# Side-chain recognition between a nanobody and serralysin

The target was serralysin from Cyanophyceae.

Target sequence: MTSSLLSILPVVDDVLFDFAQSDSFWANLETAFGTSYDVVKATELRQQWKSRNFSQLPPIEVLSDEVLGTANGAYSSSKNKIYLSASFLNTASSASIINVILEEIGHYVDAQINQVDSAGDEGAIFAELVQGNSLDVATLDALRGENDQTTIIINGESIQVEQADFTGTPGNDNITGTSGDDNISGLDGNDTLSGLGGKR

Starting nanobody, numbered sequentially along the chain: EVQLVESGGGLVQPGGSLTLSCAASGFKNPILIAAWYRQAPGKKRELVAGILLYGTGSYMDSVKGRFTISRDNAKNSVYLQMNSLRAEDTAVYYCAALGVGPGGEDYWGQGTLVTVSS

The two are predicted to dock like this:
Amino acid sequence: MTSSLLSILPVVDDVLFDFAQSDSFWANLETAFGTSYDVVKATELRQQWKSRNFSQLPPIEVLSDEVLGTANGAYSSSKNKIYLSASFLNTASSASIINVILEEIGHYVDAQINQVDSAGDEGAIFAELVQGNSLDVATLDALRGENDQTTIIINGESIQVEQADFTGTPGNDNITGTSGDDNISGLDGNDTLSGLGGKR
Amino acid sequence: EVQLVESGGGLVQPGGSLTLSCAASGFKNPILIAAWYRQAPGKKRELVAGILLYGTGSYMDSVKGRFTISRDNAKNSVYLQMNSLRAEDTAVYYCAALGVGPGGEDYWGQGTLVTVSS
Repeated sequence: MTSSLLSILPVVDDVLFDFAQSDSFWANLETAFGTSYDVVKATELRQQWKSRNFSQLPPIEVLSDEVLGTANGAYSSSKNKIYLSASFLNTASSASIINVILEEIGHYVDAQINQVDSAGDEGAIFAELVQGNSLDVATLDALRGENDQTTIIINGESIQVEQADFTGTPGNDNITGTSGDDNISGLDGNDTLSGLGGKR
Repeated sequence: EVQLVESGGGLVQPGGSLTLSCAASGFKNPILIAAWYRQAPGKKRELVAGILLYGTGSYMDSVKGRFTISRDNAKNSVYLQMNSLRAEDTAVYYCAALGVGPGGEDYWGQGTLVTVSS
């Protein structure tokens, strides 16, 4: 097996392609990113994904836990990079890794289409919606109340990032209300990714 | 059954202004996401401006500061105010309702010609 990223990234591409094709694309963008986003840029992103052009997605850099701490991933708009934890990649299921990457892509989308960062954890909202999951009102309100911004230090430089972490509200109830058969993504078992093109 | 009908195109000198209108009919609700596209001869259709139901307008770079998209939700109408027109703005302009068709397809008007020429 090649690295887990080599097998996972085509699945992420298929999820984005299917989302861009869907009737619910605009409604889900509004749910995740609000009512003031840049329609021109959002349309450009949609057309890229509908044509399977993913060349504008931020590159992924793998970092140690010394840099990322407990976060599974992070996105920096200033660097336009997705950062993933090396230990997370070595231990997590493919479904969990896909969900974290989709959350960071959600932060990338927010940075592309909104002048001011959307409130809450728009990346987590995006990751659920792009995978075909619905969010109940309570879970949506909880995610909109989160602050996932922090600062990491890479090569001595302080970089503000948004983290991919589902810690949410205190306790264990924040995201568990969104999973039907899984805790994180629903990608295993009864997930909504059955329409993906698979590998190749 | 549903229609988008553009009007307001015409011949204008460089530096002039035009207001395009788009009247939507047959829709049961106001268009959630409306846009203006344009297509010059021999070129691909390009997105010029877009607006959400309650949002502000957004624009391609070459028209920012010169064009303003707006809408009147009570009339189910969308407008494009075009100022400081240039020869490269010459195109057929189309009103669109984004993402309303199966598979996320857009609905299109038939277009209105804008010619910027001295």

Every structure and every effect on binding described here came from computation, and none was measured.

## Y54A

Computed against the starting design, Y54A in CDR2 was strongly positive for binding. Neither the tyrosine nor the alanine made a lasting contact with the target, but two nearby binder residues, L52 and T56, gained packing against target S36. The benefit was probably indirect, with removal of the bulky ring allowing the loop to settle against the target. This mutant became the current lead.

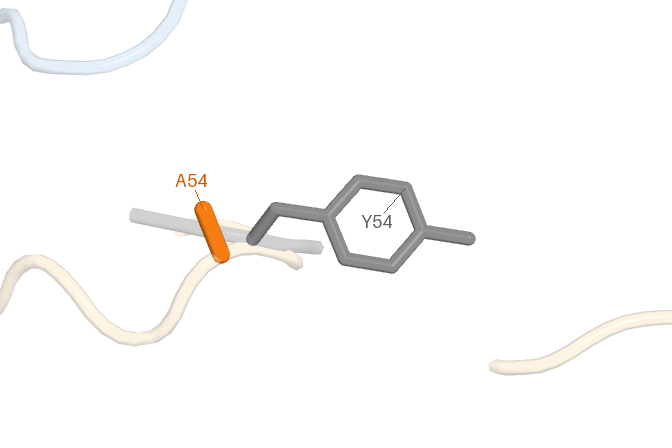
Y54A is shown with the old side chain gray and the new one orange; target residues, blue in the close-ups, were too distant to be drawn here. Each close-up shows one of several predicted models, with close polar atoms joined by dashes; the text follows the consensus of the predictions, so the two can differ.

## L52I and L98I

The predicted effect of pairing L52I in CDR2 with L98I in CDR3 was much weaker binding. In the current lead, L52 lay against target T35, S36, Y37 and V39, while L98 met target W26. The double mutant could not be placed reliably on the target. Isoleucine branches closer to the backbone than leucine, which may have spoiled the fit at either site, and the pair was dropped.

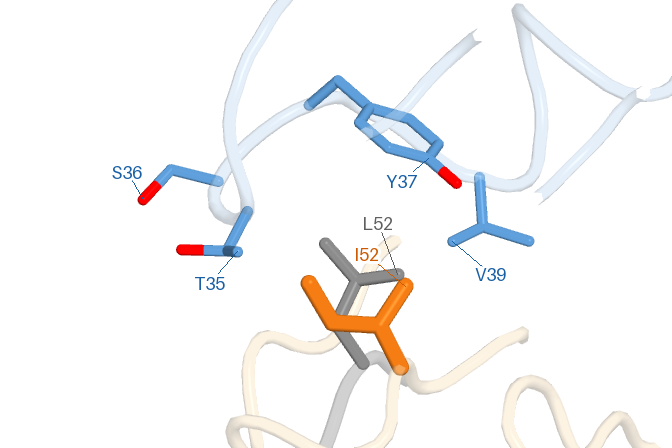
The L52I edit is shown with target T35, S36, Y37 and V39.

## L52V

L52V was expected to weaken the complex with the target. Of the four target residues that leucine touched, valine reached only Y37. Binder L32 gained a contact with target W26, but this apparently did not compensate for the packing lost by shortening the side chain. The current lead was retained.

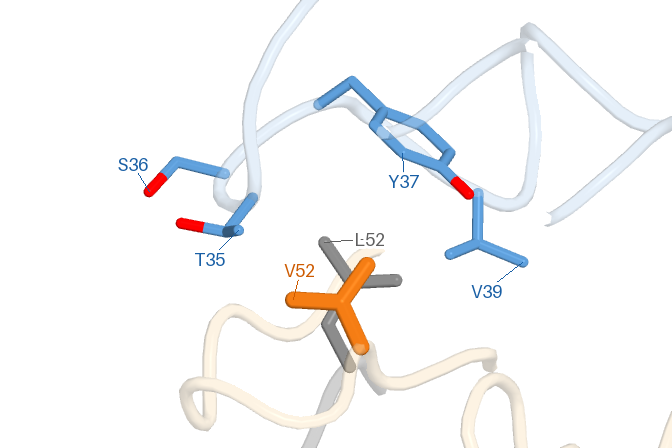
L52V appears beside target T35, S36, Y37 and V39.

## L52T

Against the current lead, L52T was computed to favor binding. Threonine gave up the broad packing of leucine and formed a hydrogen bond to the backbone of target T35, while binder L32 again picked up target W26.

Valine offered a useful comparison, since it has nearly the shape of threonine and had brought the same L32 contact. The opposite outcomes pointed to the hydroxyl, which could satisfy a polar backbone group in the target loop. L52T joined Y54A in the current lead.

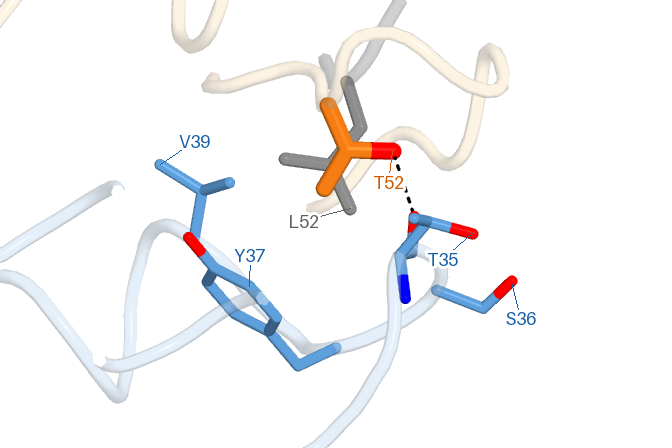
L52T is drawn with target T35, S36, Y37 and V39.

## T52S and G104D

The predicted result of combining T52S with G104D in CDR3 was weaker binding. Serine kept the hydrogen bond to target T35 and touched S36, and binder A54 gained both a backbone hydrogen bond with T35 and packing against S36. However, the backbone hydrogen bond from G104 to target R46 disappeared, and the new aspartate only grazed target D23, a residue of like charge. Binder L32 also lost target W26. These losses may have outweighed the gains, although neither edit was tested alone. Both were discarded.

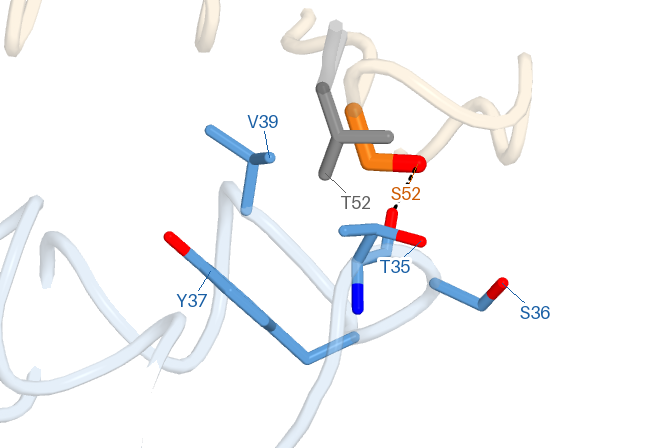
The T52S edit is shown near target T35, S36, Y37 and V39.

## T52Y

T52Y was expected to weaken the complex greatly. Where threonine had bonded to the backbone of target T35, tyrosine gave no dependable binding arrangement. It also carries a hydroxyl, but at the far end of a large ring that probably could not fit so close to the target loop. T52 stayed.

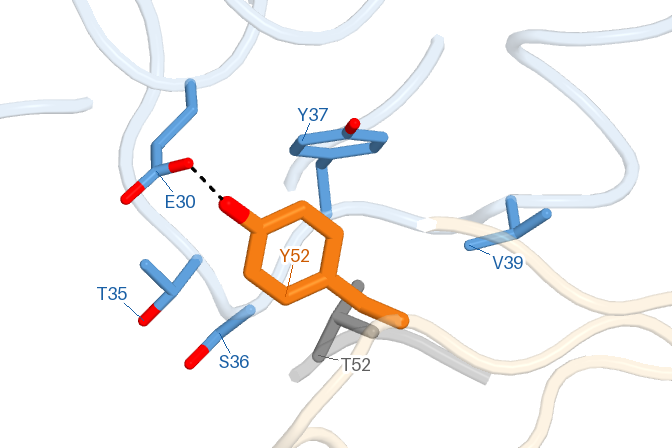
T52Y is shown among target E30, T35, S36, Y37 and V39.

## G50Y and Y59T

Computed together, the CDR2 edits G50Y and Y59T were strongly negative for binding. In the current lead, G50 just brushed target V39 and V40, and Y59 lightly touched V40. The mutant had no trustworthy docked structure. A ring in place of glycine could have crowded the valines, though loss of the ring at position 59 might also have mattered. Neither edit was kept.

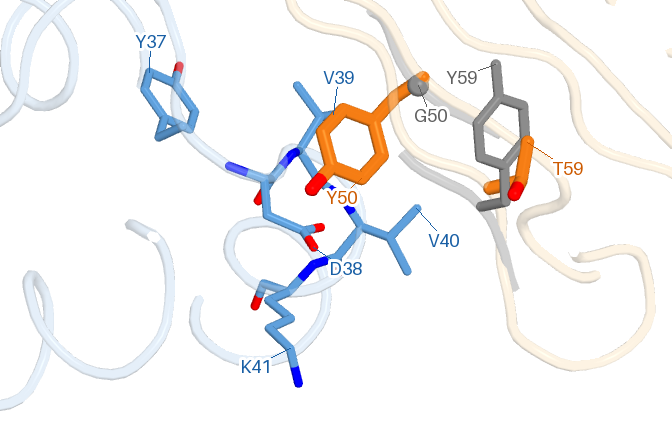
The G50Y and Y59T mutant is laid onto the earlier design's pose, with target Y37, D38, V39, V40 and K41.

## G50V

The modelled effect of G50V alone was a large loss of binding. The light contact of glycine with target V39 and V40 gave way to a complex that could not be predicted with confidence. Even a modest hydrophobic side chain was unwelcome opposite these hydrophobic residues, suggesting that glycine left the room they needed to approach. The current lead kept G50.

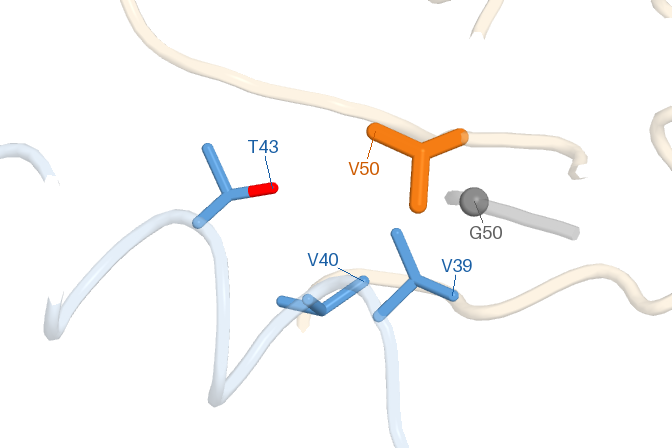
G50V is drawn with target V39, V40 and T43.

## T56V

T56V in CDR2 was expected to loosen the complex. Both side chains rested against target S36, so the packing contacts did not explain the difference. The edit exchanged a hydroxyl for a methyl group, plausibly a poorer neighbor for a polar serine. It was not carried forward.

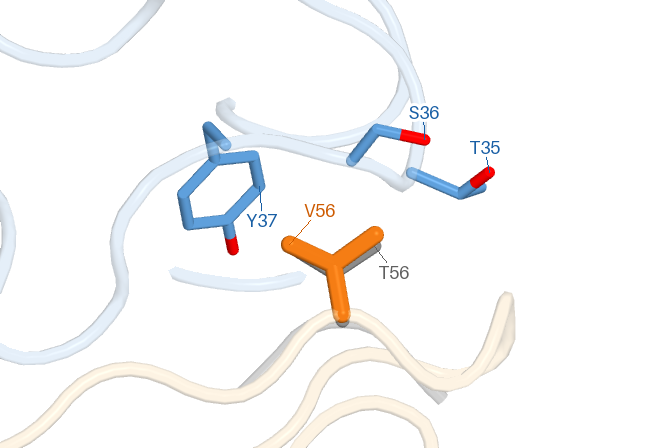
T56V appears alongside target T35, S36 and Y37.

## L32F

Compared with the current lead, L32F in CDR1 was computed to be about neutral for binding. Leucine lay against W26 and A27 on a target helix. Phenylalanine kept both contacts and extended to target E30, and binder T52 gained packing against target Y37. The site evidently had room for a ring, but the added contacts brought no clear advantage, and L32 remained.

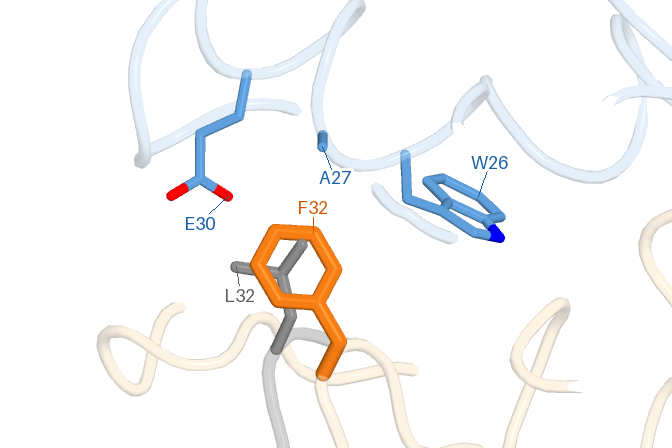
L32F is shown with target W26, A27 and E30.

## L32Y and T56V

Binding was predicted to become weaker with L32Y and T56V together. Tyrosine retained target A27 and reached E30, but lost the contact that leucine had made with W26. Position 56 still touched target S36. Because T56V had been unfavorable by itself, the decline could not be assigned to the tyrosine. The pair was set aside.

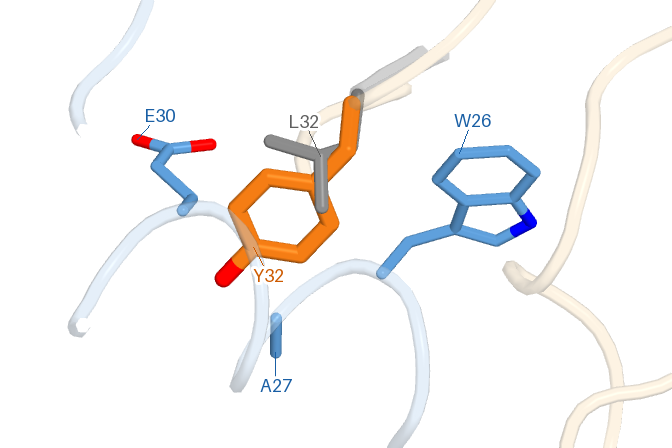
The L32Y edit is drawn beside target W26, A27 and E30.

## D106E

D106E in CDR3 was expected to leave the strength of the complex essentially unchanged. Aspartate had made only marginal contact with target R46, whereas the longer glutamate formed a salt bridge with it. Binder I33 also gained contact with target Y37. The cost of desolvating and ordering flexible charged groups may have offset their attraction. The current lead kept D106.

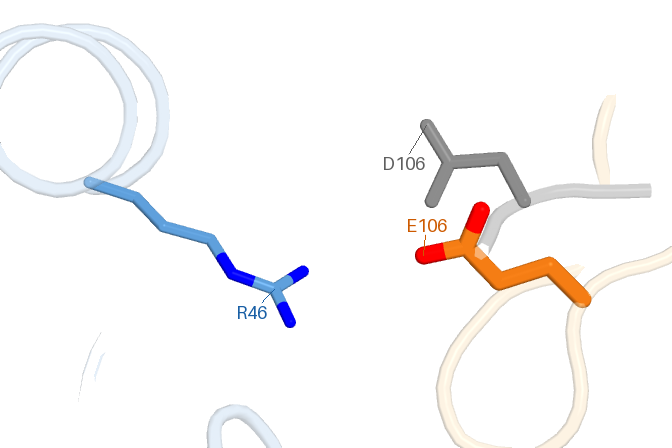
D106E is shown with target R46.

## I33Y

The computed effect of I33Y in CDR1 was strongly negative for binding. Isoleucine had packed against both W26 and V39, linking two helices of the target, and with tyrosine no reliable placement emerged. This hydrophobic site probably suited a compact aliphatic group better than a long ring with a polar tip. The edit was rejected.

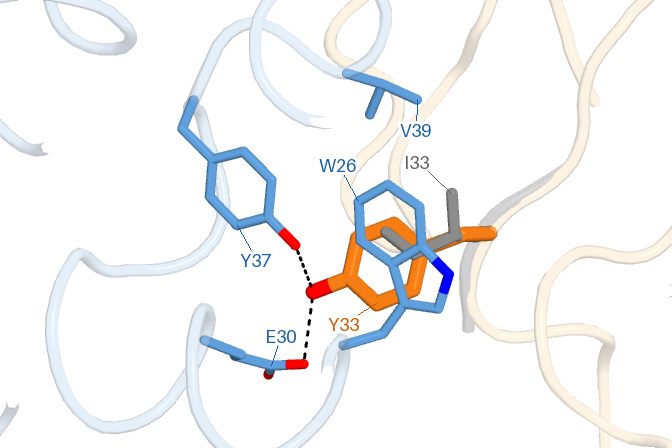
I33Y appears among target W26, E30, Y37 and V39.

## G50I

The predicted effect of G50I was much weaker binding. As with valine, replacing the glycine that skimmed target V39 and V40 left the docking uncertain. Every mutant with a side chain at this position had fared badly, consistent with a lack of space. G50 was again retained.

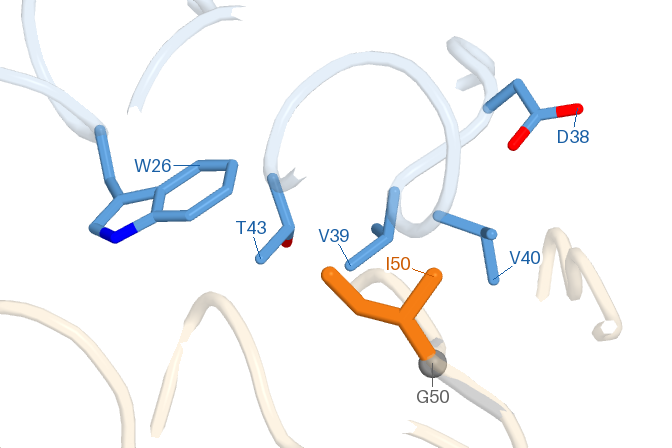
G50I is laid onto the earlier design's pose, with target W26, D38, V39, V40 and T43.

## G99N

G99N in CDR3 was expected to weaken the complex. Glycine had made glancing contacts with target D23, W26 and R46. Asparagine packed against W26, but elsewhere binder S58 lost a hydrogen bond to target D38. Accommodating the new side chain may have shifted the nanobody enough to disturb CDR2. The current lead was unchanged.

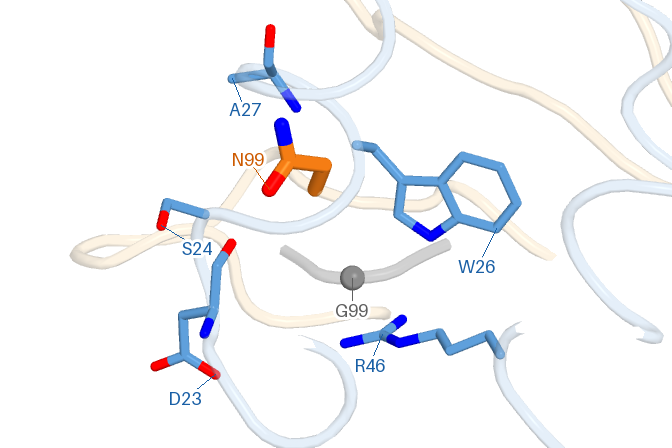
G99N is drawn with target D23, S24, W26, A27 and R46.

## P30G and A34M

Computed against the current lead, the CDR1 pair P30G and A34M was positive for binding. Neither position held a steady contact with the target before or after, but binder D106 gained a salt bridge with target R46. A similar bridge had brought no clear benefit in D106E, so it was an incomplete explanation. Glycine may have relaxed the loop, or methionine may have improved packing within the nanobody; their contributions were not separated. Both edits were kept.

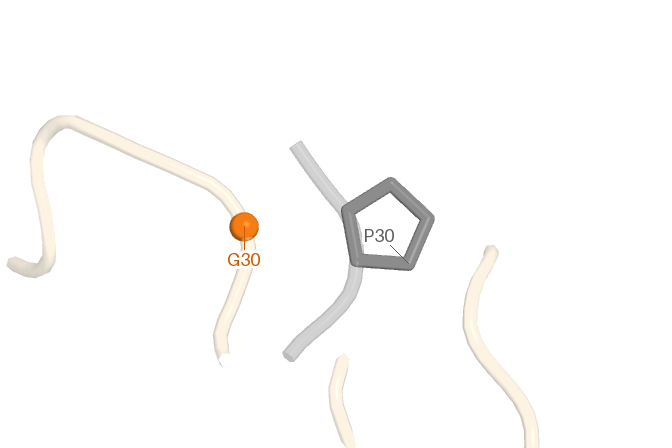
The P30G edit is shown, with no target residue near enough to be drawn.

## The design with P30G, A34M, L52T and Y54A

The best design overall carried these four edits. It was predicted to bind far better than the starting nanobody, and its interface was modelled with confidence.

Final sequence: EVQLVESGGGLVQPGGSLTLSCAASGFKNGILIMAWYRQAPGKKRELVAGITLAGTGSYMDSVKGRFTISRDNAKNSVYLQMNSLRAEDTAVYYCAALGVGPGGEDYWGQGTLVTVSS

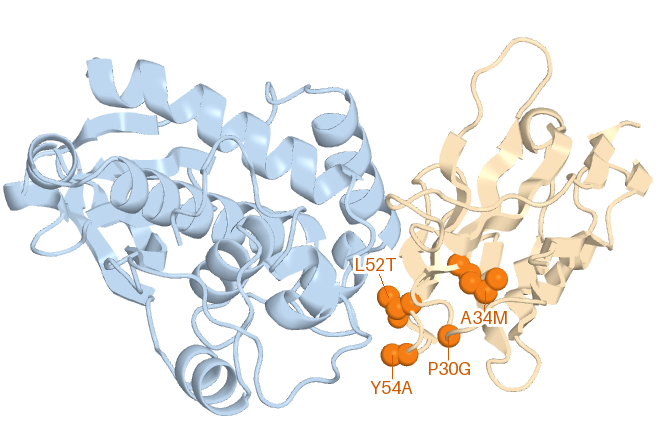
The whole final complex is shown with the target pale blue, the binder pale orange and the side chains that differ from the start as orange spheres.

## What the predictions favored

The predictions favored hydrophobic side chains of moderate size against the target's helices. Binder L32, I33 and L98 gathered around target W26, with L32 also covering A27 and I33 reaching V39, while framework L47 lay against target V40 and T43. Position 32 tolerated phenylalanine, whereas position 33 did not tolerate tyrosine.

Along the target stretch from T35 to V40, the preferred partners were small residues bearing hydroxyls. In the final complex, binder T52 bonded to the backbone of T35, binder T56 bonded to S36, and binder S58 bonded to the backbone of V39 and V40 while packing against D38 and V40. Target R46 was met by the backbone of binder G104 and by an acidic residue at position 106, where aspartate and glutamate served about equally.

Space appeared to matter as much as contact. The predictions favored glycine at binder positions 50 and 99, alanine over tyrosine at 54, and G30 together with M34. They disfavored added bulk at 50, tyrosine at 33 or 52, and valine in place of either threonine facing the target loop.